User: The target is a response regulatory domain-containing protein from Hyphomicrobium: MFDGNRATVLVVDDEIFVRMDLVDALAAAGYTTREAGCAAEAIEVLEQQADIAVLFTDIQMPGSMDGLALAHYVREMWPPIAIVISSGNCSPAVDDLPSGAQFLAKPYSREDFSRTLELVESRIATC

The starting binder is a nanobody: QVQLVESGGGSVQAGGSLRLSCAASGSISSITQIGWFRQAPGKEREGVAALNYDDGSTYYADSVKGRFTVSLDNAKNTVYLQMNSLKPEDTALYYCAAEVYDRGGERTSGIIIYWGQGTQVTVSA

A model of the two together, with the target as the first chain:
Amino acid sequence: MFDGNRATVLVVDDEIFVRMDLVDALAAAGYTTREAGCAAEAIEVLEQQADIAVLFTDIQMPGSMDGLALAHYVREMWPPIAIVISSGNCSPAVDDLPSGAQFLAKPYSREDFSRTLELVESRIATC
Amino acid sequence: QVQLVESGGGSVQAGGSLRLSCAASGSISSITQIGWFRQAPGKEREGVAALNYDDGSTYYADSVKGRFTVSLDNAKNTVYLQMNSLKPEDTALYYCAAEVYDRGGERTSGIIIYWGQGTQVTVSA
Repeated sequence: MFDGNRATVLVVDDEIFVRMDLVDALAAAGYTTREAGCAAEAIEVLEQQADIAVLFTDIQMPGSMDGLALAHYVREMWPPIAIVISSGNCSPAVDDLPSGAQFLAKPYSREDFSRTLELVESRIATC
Repeated sequence: QVQLVESGGGSVQAGGSLRLSCAASGSISSITQIGWFRQAPGKEREGVAALNYDDGSTYYADSVKGRFTVSLDNAKNTVYLQMNSLKPEDTALYYCAAEVYDRGGERTSGIIIYWGQGTQVTVSA
């Protein structure tokens, strides 16, 4: 049921603690969330649910596709979706990110999180 | 649907050990992770330890690293939390939670979290 909340965010992370913390932070900021634990699950959710406006994915995940590869796939297959890529273990070069993606290094402050969401909101508004 | 039953809680003196069990039943083939969480009165729930079924990796809160160990017995569909060198600040209601990826067929797929009822751990000074 749509009730005037902010955009729906697909959160992709294989670590249950980190993913639940992010979901809680997004819910507190007024977002609706969907969750996936790997790229294959994320793609299934995206194929089934047209109202997802943001992908928020961790880079390192198990399976044949990591989060960076997922982000590139999503940019290609669902161009309007805003993309946030997060990692604590590596920092990809800017040129390695899909066009228009935001990168958020872990650990991140509430200020960094809020700034990233503002940028995401601006991209959704222009698409 | 997944049902989780925790056991093994109790009272122990500081420095002691306890082993918690989380027995899973129902549609358990879809479980992707099981995690242990705890909540002390007046505090927020916090993650303690988790085990990923796909690759066997484990995760621990910094406050319990080196003292707690999570493990899985596939034959019994039971996840254990071995708690050693217990401290009074470990006193809390301990819950297990199972993460399931539900393939909804023609419906939207997604992650569902099932929670147990909890088991009390009390560590006296």

Where does it sit?

Expert: All structures and outcomes here are computed, with nothing measured. Residues are numbered sequentially along each chain, not by an antibody scheme.

The nanobody's framework, CDR1 and CDR2 cover a hydrophobic patch formed by target I16, F17 and M20. CDR3 reaches target R19, the strand from R34 to A36, and a helix bearing E41, E44 and Q48.

User: Changing binder I to Q at position 111 would impair recognition. True?

Expert: True, predicted recognition is severely impaired. In CDR3, I111 rests against target R19, E35 and A36, whereas the glutamine variant has no reliable placement. A polar amide probably suits the carbon-rich parts of those residues poorly.

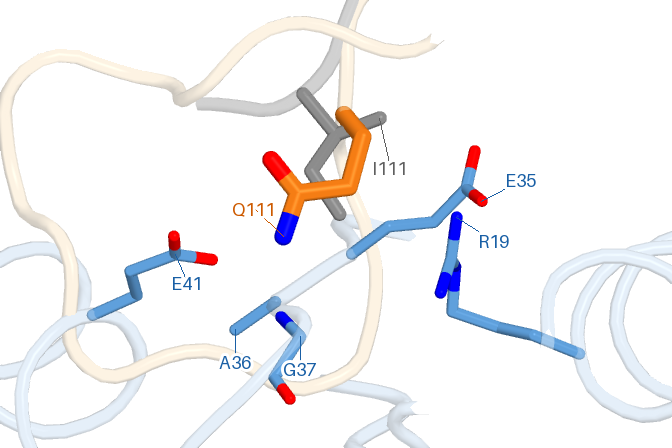
I to Q at position 111, with the old side chain gray, the new one orange, and target residues including R19, E35 and A36 blue. Dashes in these pictures mark polar contacts in a single prediction; the text follows the consensus of the predictions, so the two can differ.

User: If the starting design acquires Y to R at position 101, which way does binding move?

Expert: Downward, the prediction says. Y101 in CDR3 lies against target E41 and E44 and hydrogen-bonds to E44. Arginine offers a complementary charge but yields no dependable pose, suggesting that the ring matters more.

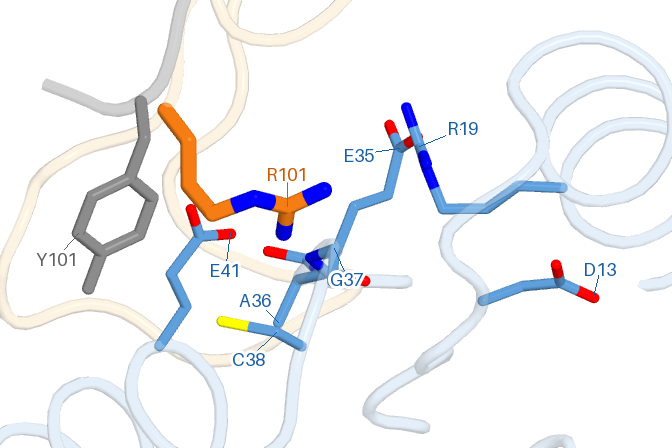
Y to R at position 101, near target R19, E35 and E41.

User: How does Y to L at position 101 look?

Expert: Very poor; modelled binding deteriorates sharply. The variant's placement is uncertain. Leucine is hydrophobic, but its branched shape apparently cannot replace a flat ring against the target helix.

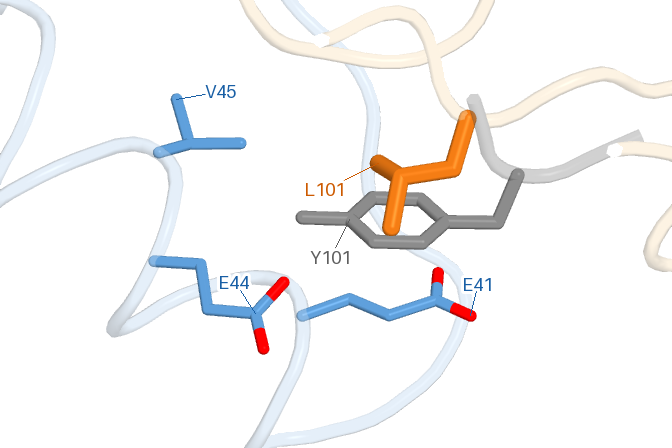
Y to L at position 101, beside target E41, E44 and V45.

User: Is Q to D at position 33, with S to H at position 109, a downgrade?

Expert: Yes, a predicted downgrade. Q33 in CDR1 hydrogen-bonds to the backbone of target D14 and touches I16, while S109 in CDR3 bonds to target R34 and Q48. The new contacts are unresolved. Aspartate might repel D14, or histidine might crowd its site, but the effects cannot be separated.

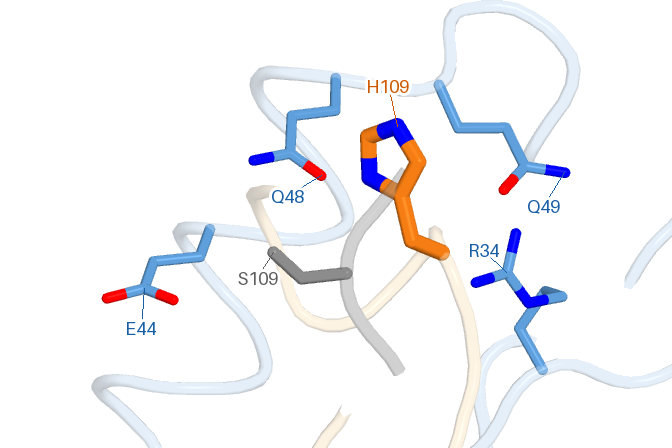
S to H at position 109, near target R34, E44, Q48 and Q49.

User: Is T to K at position 32 likely to hurt the interaction?

Expert: Yes, it is expected to hurt. T32 in CDR1 only grazes target E41, and lysine forms a salt bridge with it. However, the binder also shifts, which may cost more than the charge pair provides.

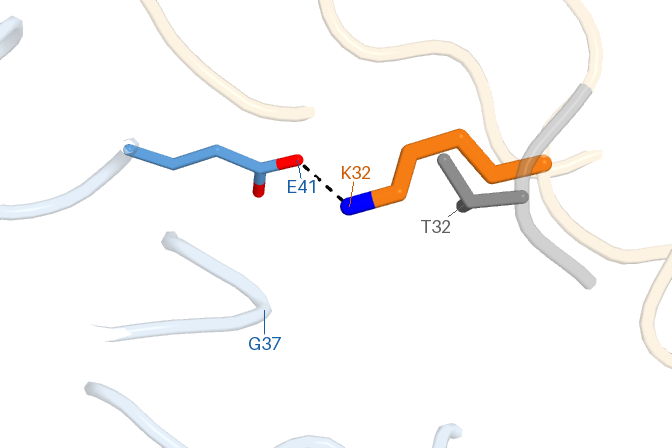
T to K at position 32, beside target G37 and E41.

User: Combining T to P at position 108 with S to N at position 109 would impair recognition. True?

Expert: True, and by a large predicted margin. Binder T108 only brushes target R34, Q48 and Q49, but adjoins the hydrogen-bonding S109. No trustworthy pose emerges. Proline may distort the loop, or asparagine may fit badly.

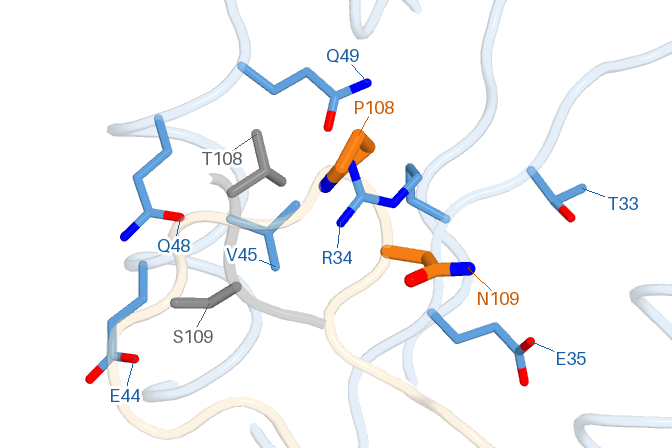
T to P at position 108 and S to N at position 109, near target R34, Q48 and Q49.

User: Suppose we make G to Y at position 110. Where does binding go?

Expert: Probably nowhere; computed binding stays about flat. Glycine makes marginal contact with target R34 and E35. Tyrosine reaches target V45, but binder S109 loses its backbone hydrogen bond to Q48, so gain and loss may cancel. The starting design remains the current lead.

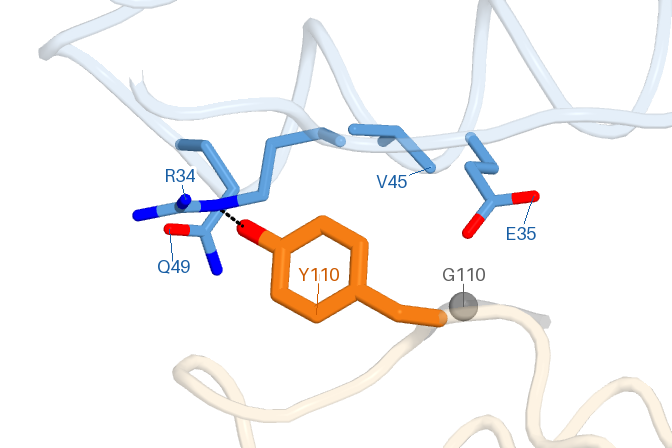
G to Y at position 110, among target R34, E35, V45 and Q49.

User: How does R to G at position 107, with S to T at position 109, look?

Expert: Promising: predicted binding improves, and this becomes the current lead. Binder R107 scarcely reaches target Q48, and glycine has no lasting contact. T109 keeps a hydrogen bond to Q48 and leans on target V45, though serine's backbone bonds are gone. Binder I111 also gains a backbone-to-backbone hydrogen bond with target E35.

Threonine's extra methyl plausibly suits the valine, and glycine may relax the loop, but neither change can claim the gain alone.

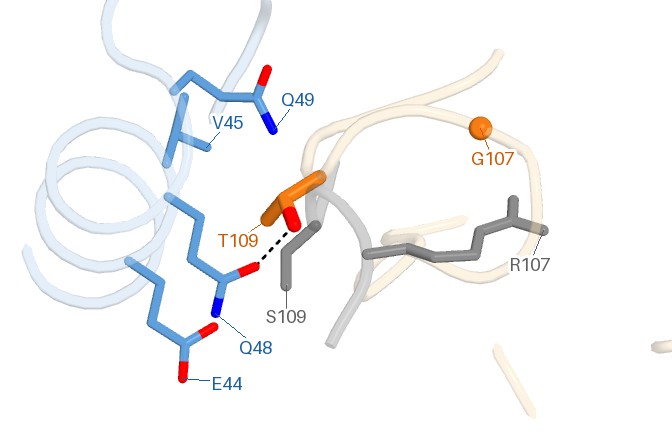
R to G at position 107 and S to T at position 109, near target V45, Q48 and Q49.

User: Should T to Q at position 109 count as a downgrade from the current lead?

Expert: Yes, a steep one in the prediction. Threonine combines packing against target V45 with a hydrogen bond to Q48. Glutamine leaves the binder without a settled position, perhaps because it is too long for this spot.

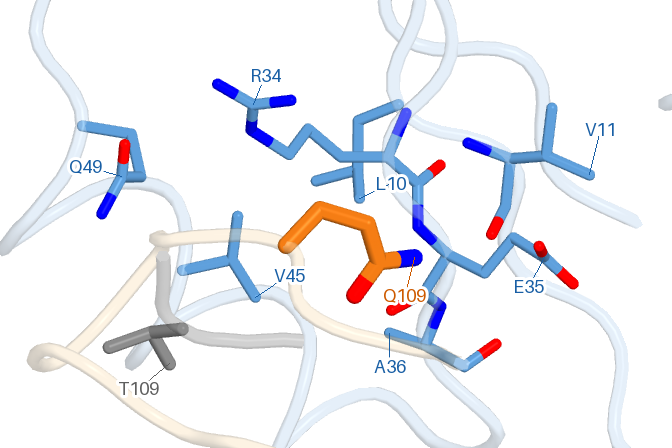
T to Q at position 109, near target R34, E35, A36 and V45.

User: Would E to R at position 99, with Y to F at position 101, hurt the interaction?

Expert: Yes, it is predicted to hurt badly. E99 in CDR3 forms a salt bridge with target R19, while Y101 now hydrogen-bonds to target E44 and the backbone of E41. The variant cannot be placed reliably. Arginine would put like charges together and phenylalanine removes a hydroxyl, so this design alone cannot assign the blame.

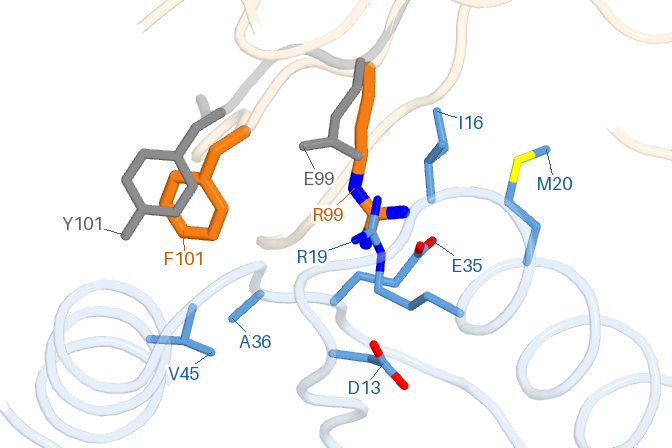
E to R at position 99 and Y to F at position 101, near target R19, E35 and V45.

User: Changing E to Q at position 99 would impair recognition. True?

Expert: True, modelled recognition is impaired. The salt bridge to target R19 becomes a neutral hydrogen bond, and added packing between binder Y59 and target E15 does not compensate. Since the two side chains are similar in size, the charge is probably what counts.

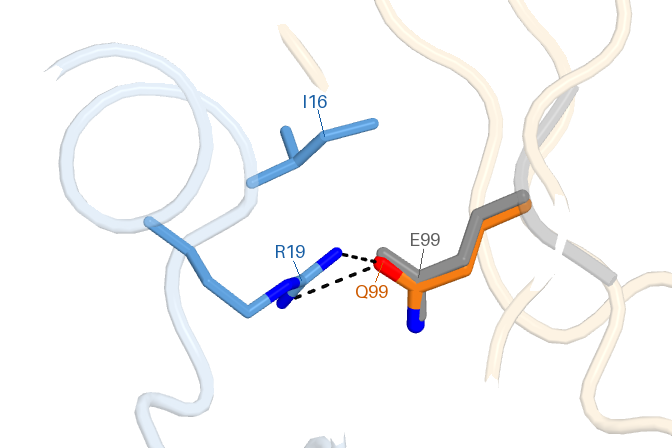
E to Q at position 99, beside target I16 and R19.

User: If the current lead acquires Y to N at position 59 and I to P at position 111, which way does binding move?

Expert: Far downward, by prediction. Y59 in CDR2 only skims target D14 in the current lead, whereas I111 contacts target R19, E35 and A36 and pairs with the E35 backbone. No clear pose results. Proline lacks a backbone NH and could disrupt that pairing, though losing the tyrosine may contribute.

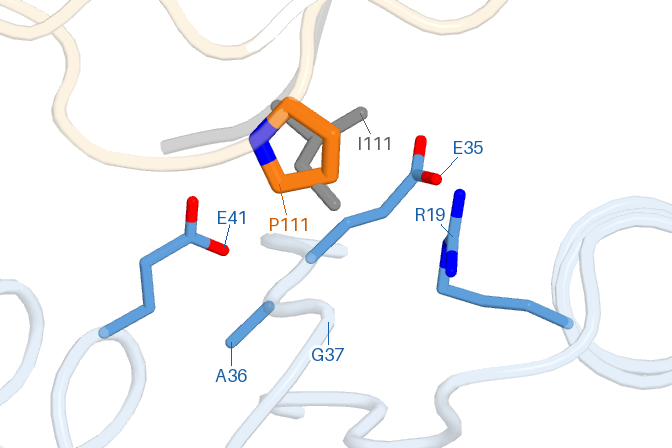
I to P at position 111, beside target R19, E35 and A36.

User: How does Y to F at position 101 look by itself?

Expert: Promising: computed binding improves, making this the current lead. The ring gives up tyrosine's hydrogen bonds and lies across target E41, E44 and V45. Elsewhere, binder Y59 gains packing against target E15, and T109 loses its hydrogen bond to Q48.

Aromatic packing seems to matter more than the hydroxyl. This also points to arginine at position 99 as the problem in the earlier pair.

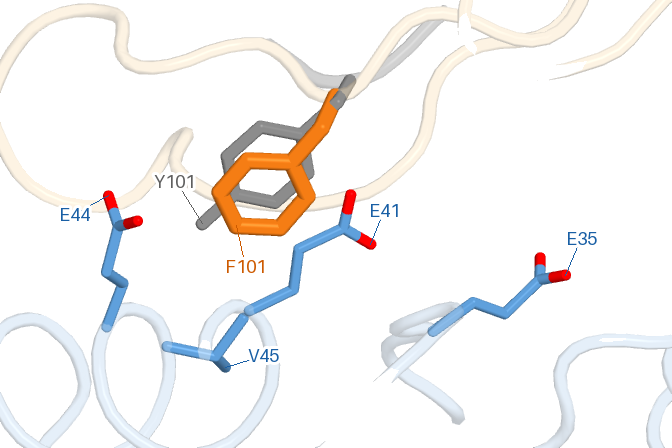
Y to F at position 101, beside target E41, E44 and V45.

User: Is F to R at position 101 a downgrade?

Expert: Yes, a large predicted downgrade. The ring's fit against target E41, E44 and V45 gives way to an uncertain pose. Again, this acidic stretch appears to act as a packing surface for this position, presumably through valine and the glutamates' carbon stems.

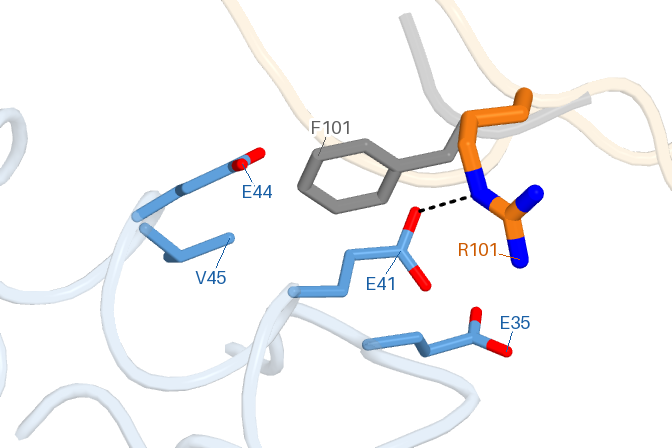
F to R at position 101, beside target E41, E44 and V45.

User: Is I to Y at position 113 likely to hurt the interaction?

Expert: No, it is predicted to help, and the change is kept. I113 in CDR3 hardly meets target I16. Tyrosine settles against target I16, M20 and E35 and hydrogen-bonds to R19 and E35. A ring tipped with a hydroxyl seems well suited to this border between hydrophobic and charged surface.

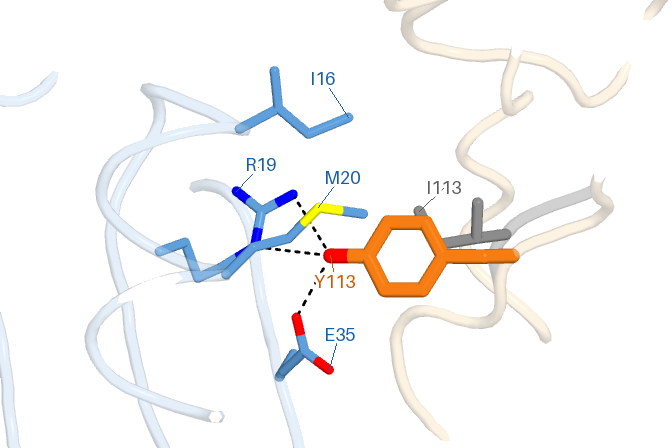
I to Y at position 113, among target I16, R19, M20 and E35.

User: Which design comes out best overall?

Expert: The one carrying Y to F at position 101, R to G at position 107, S to T at position 109 and I to Y at position 113. Its predicted binding is far better than the start's, and its interface is modelled with confidence.

Its sequence is: QVQLVESGGGSVQAGGSLRLSCAASGSISSITQIGWFRQAPGKEREGVAALNYDDGSTYYADSVKGRFTVSLDNAKNTVYLQMNSLKPEDTALYYCAAEVFDRGGEGTTGIIYYWGQGTQVTVSA

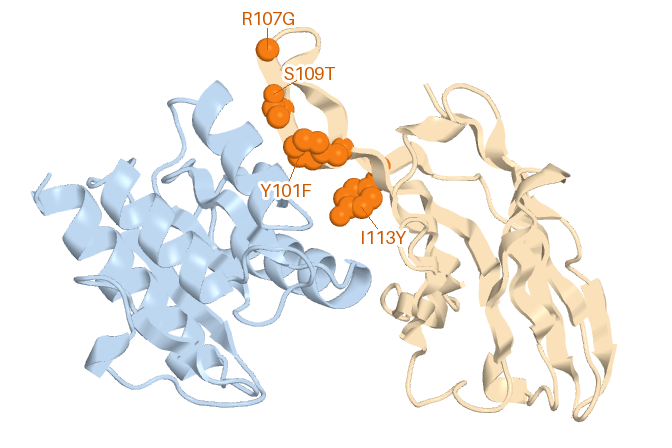
The final complex, with the target pale blue, the binder pale orange, and side chains that differ from the start as orange spheres.

User: What does this target want from a binder?

Expert: The predictions favor hydrophobic cover for target F17 and M20, supplied by binder F37, A50 and W115, alongside a closely fitted CDR3. In that loop they favor a negative charge at 99 for target R19, an aromatic ring at 101, isoleucine at 111 against the strand, and tyrosine at 113 for both packing and hydrogen bonds. Compact threonine at 109 does well together with glycine at 107.

Binder Q33 bonds to the backbone of target D14, and binder R45 and R103 form salt bridges with target D24 and E44, respectively, though no design isolates their contributions.

The predictions argue against removing or reversing the charge at 99, arginine or leucine at 101, glutamine at 109 or 111, and lysine at 32. Prolines at 108 and 111 are suspect too, although each appears only with another change. A nearby target glutamate is not reason enough to add a positive charge.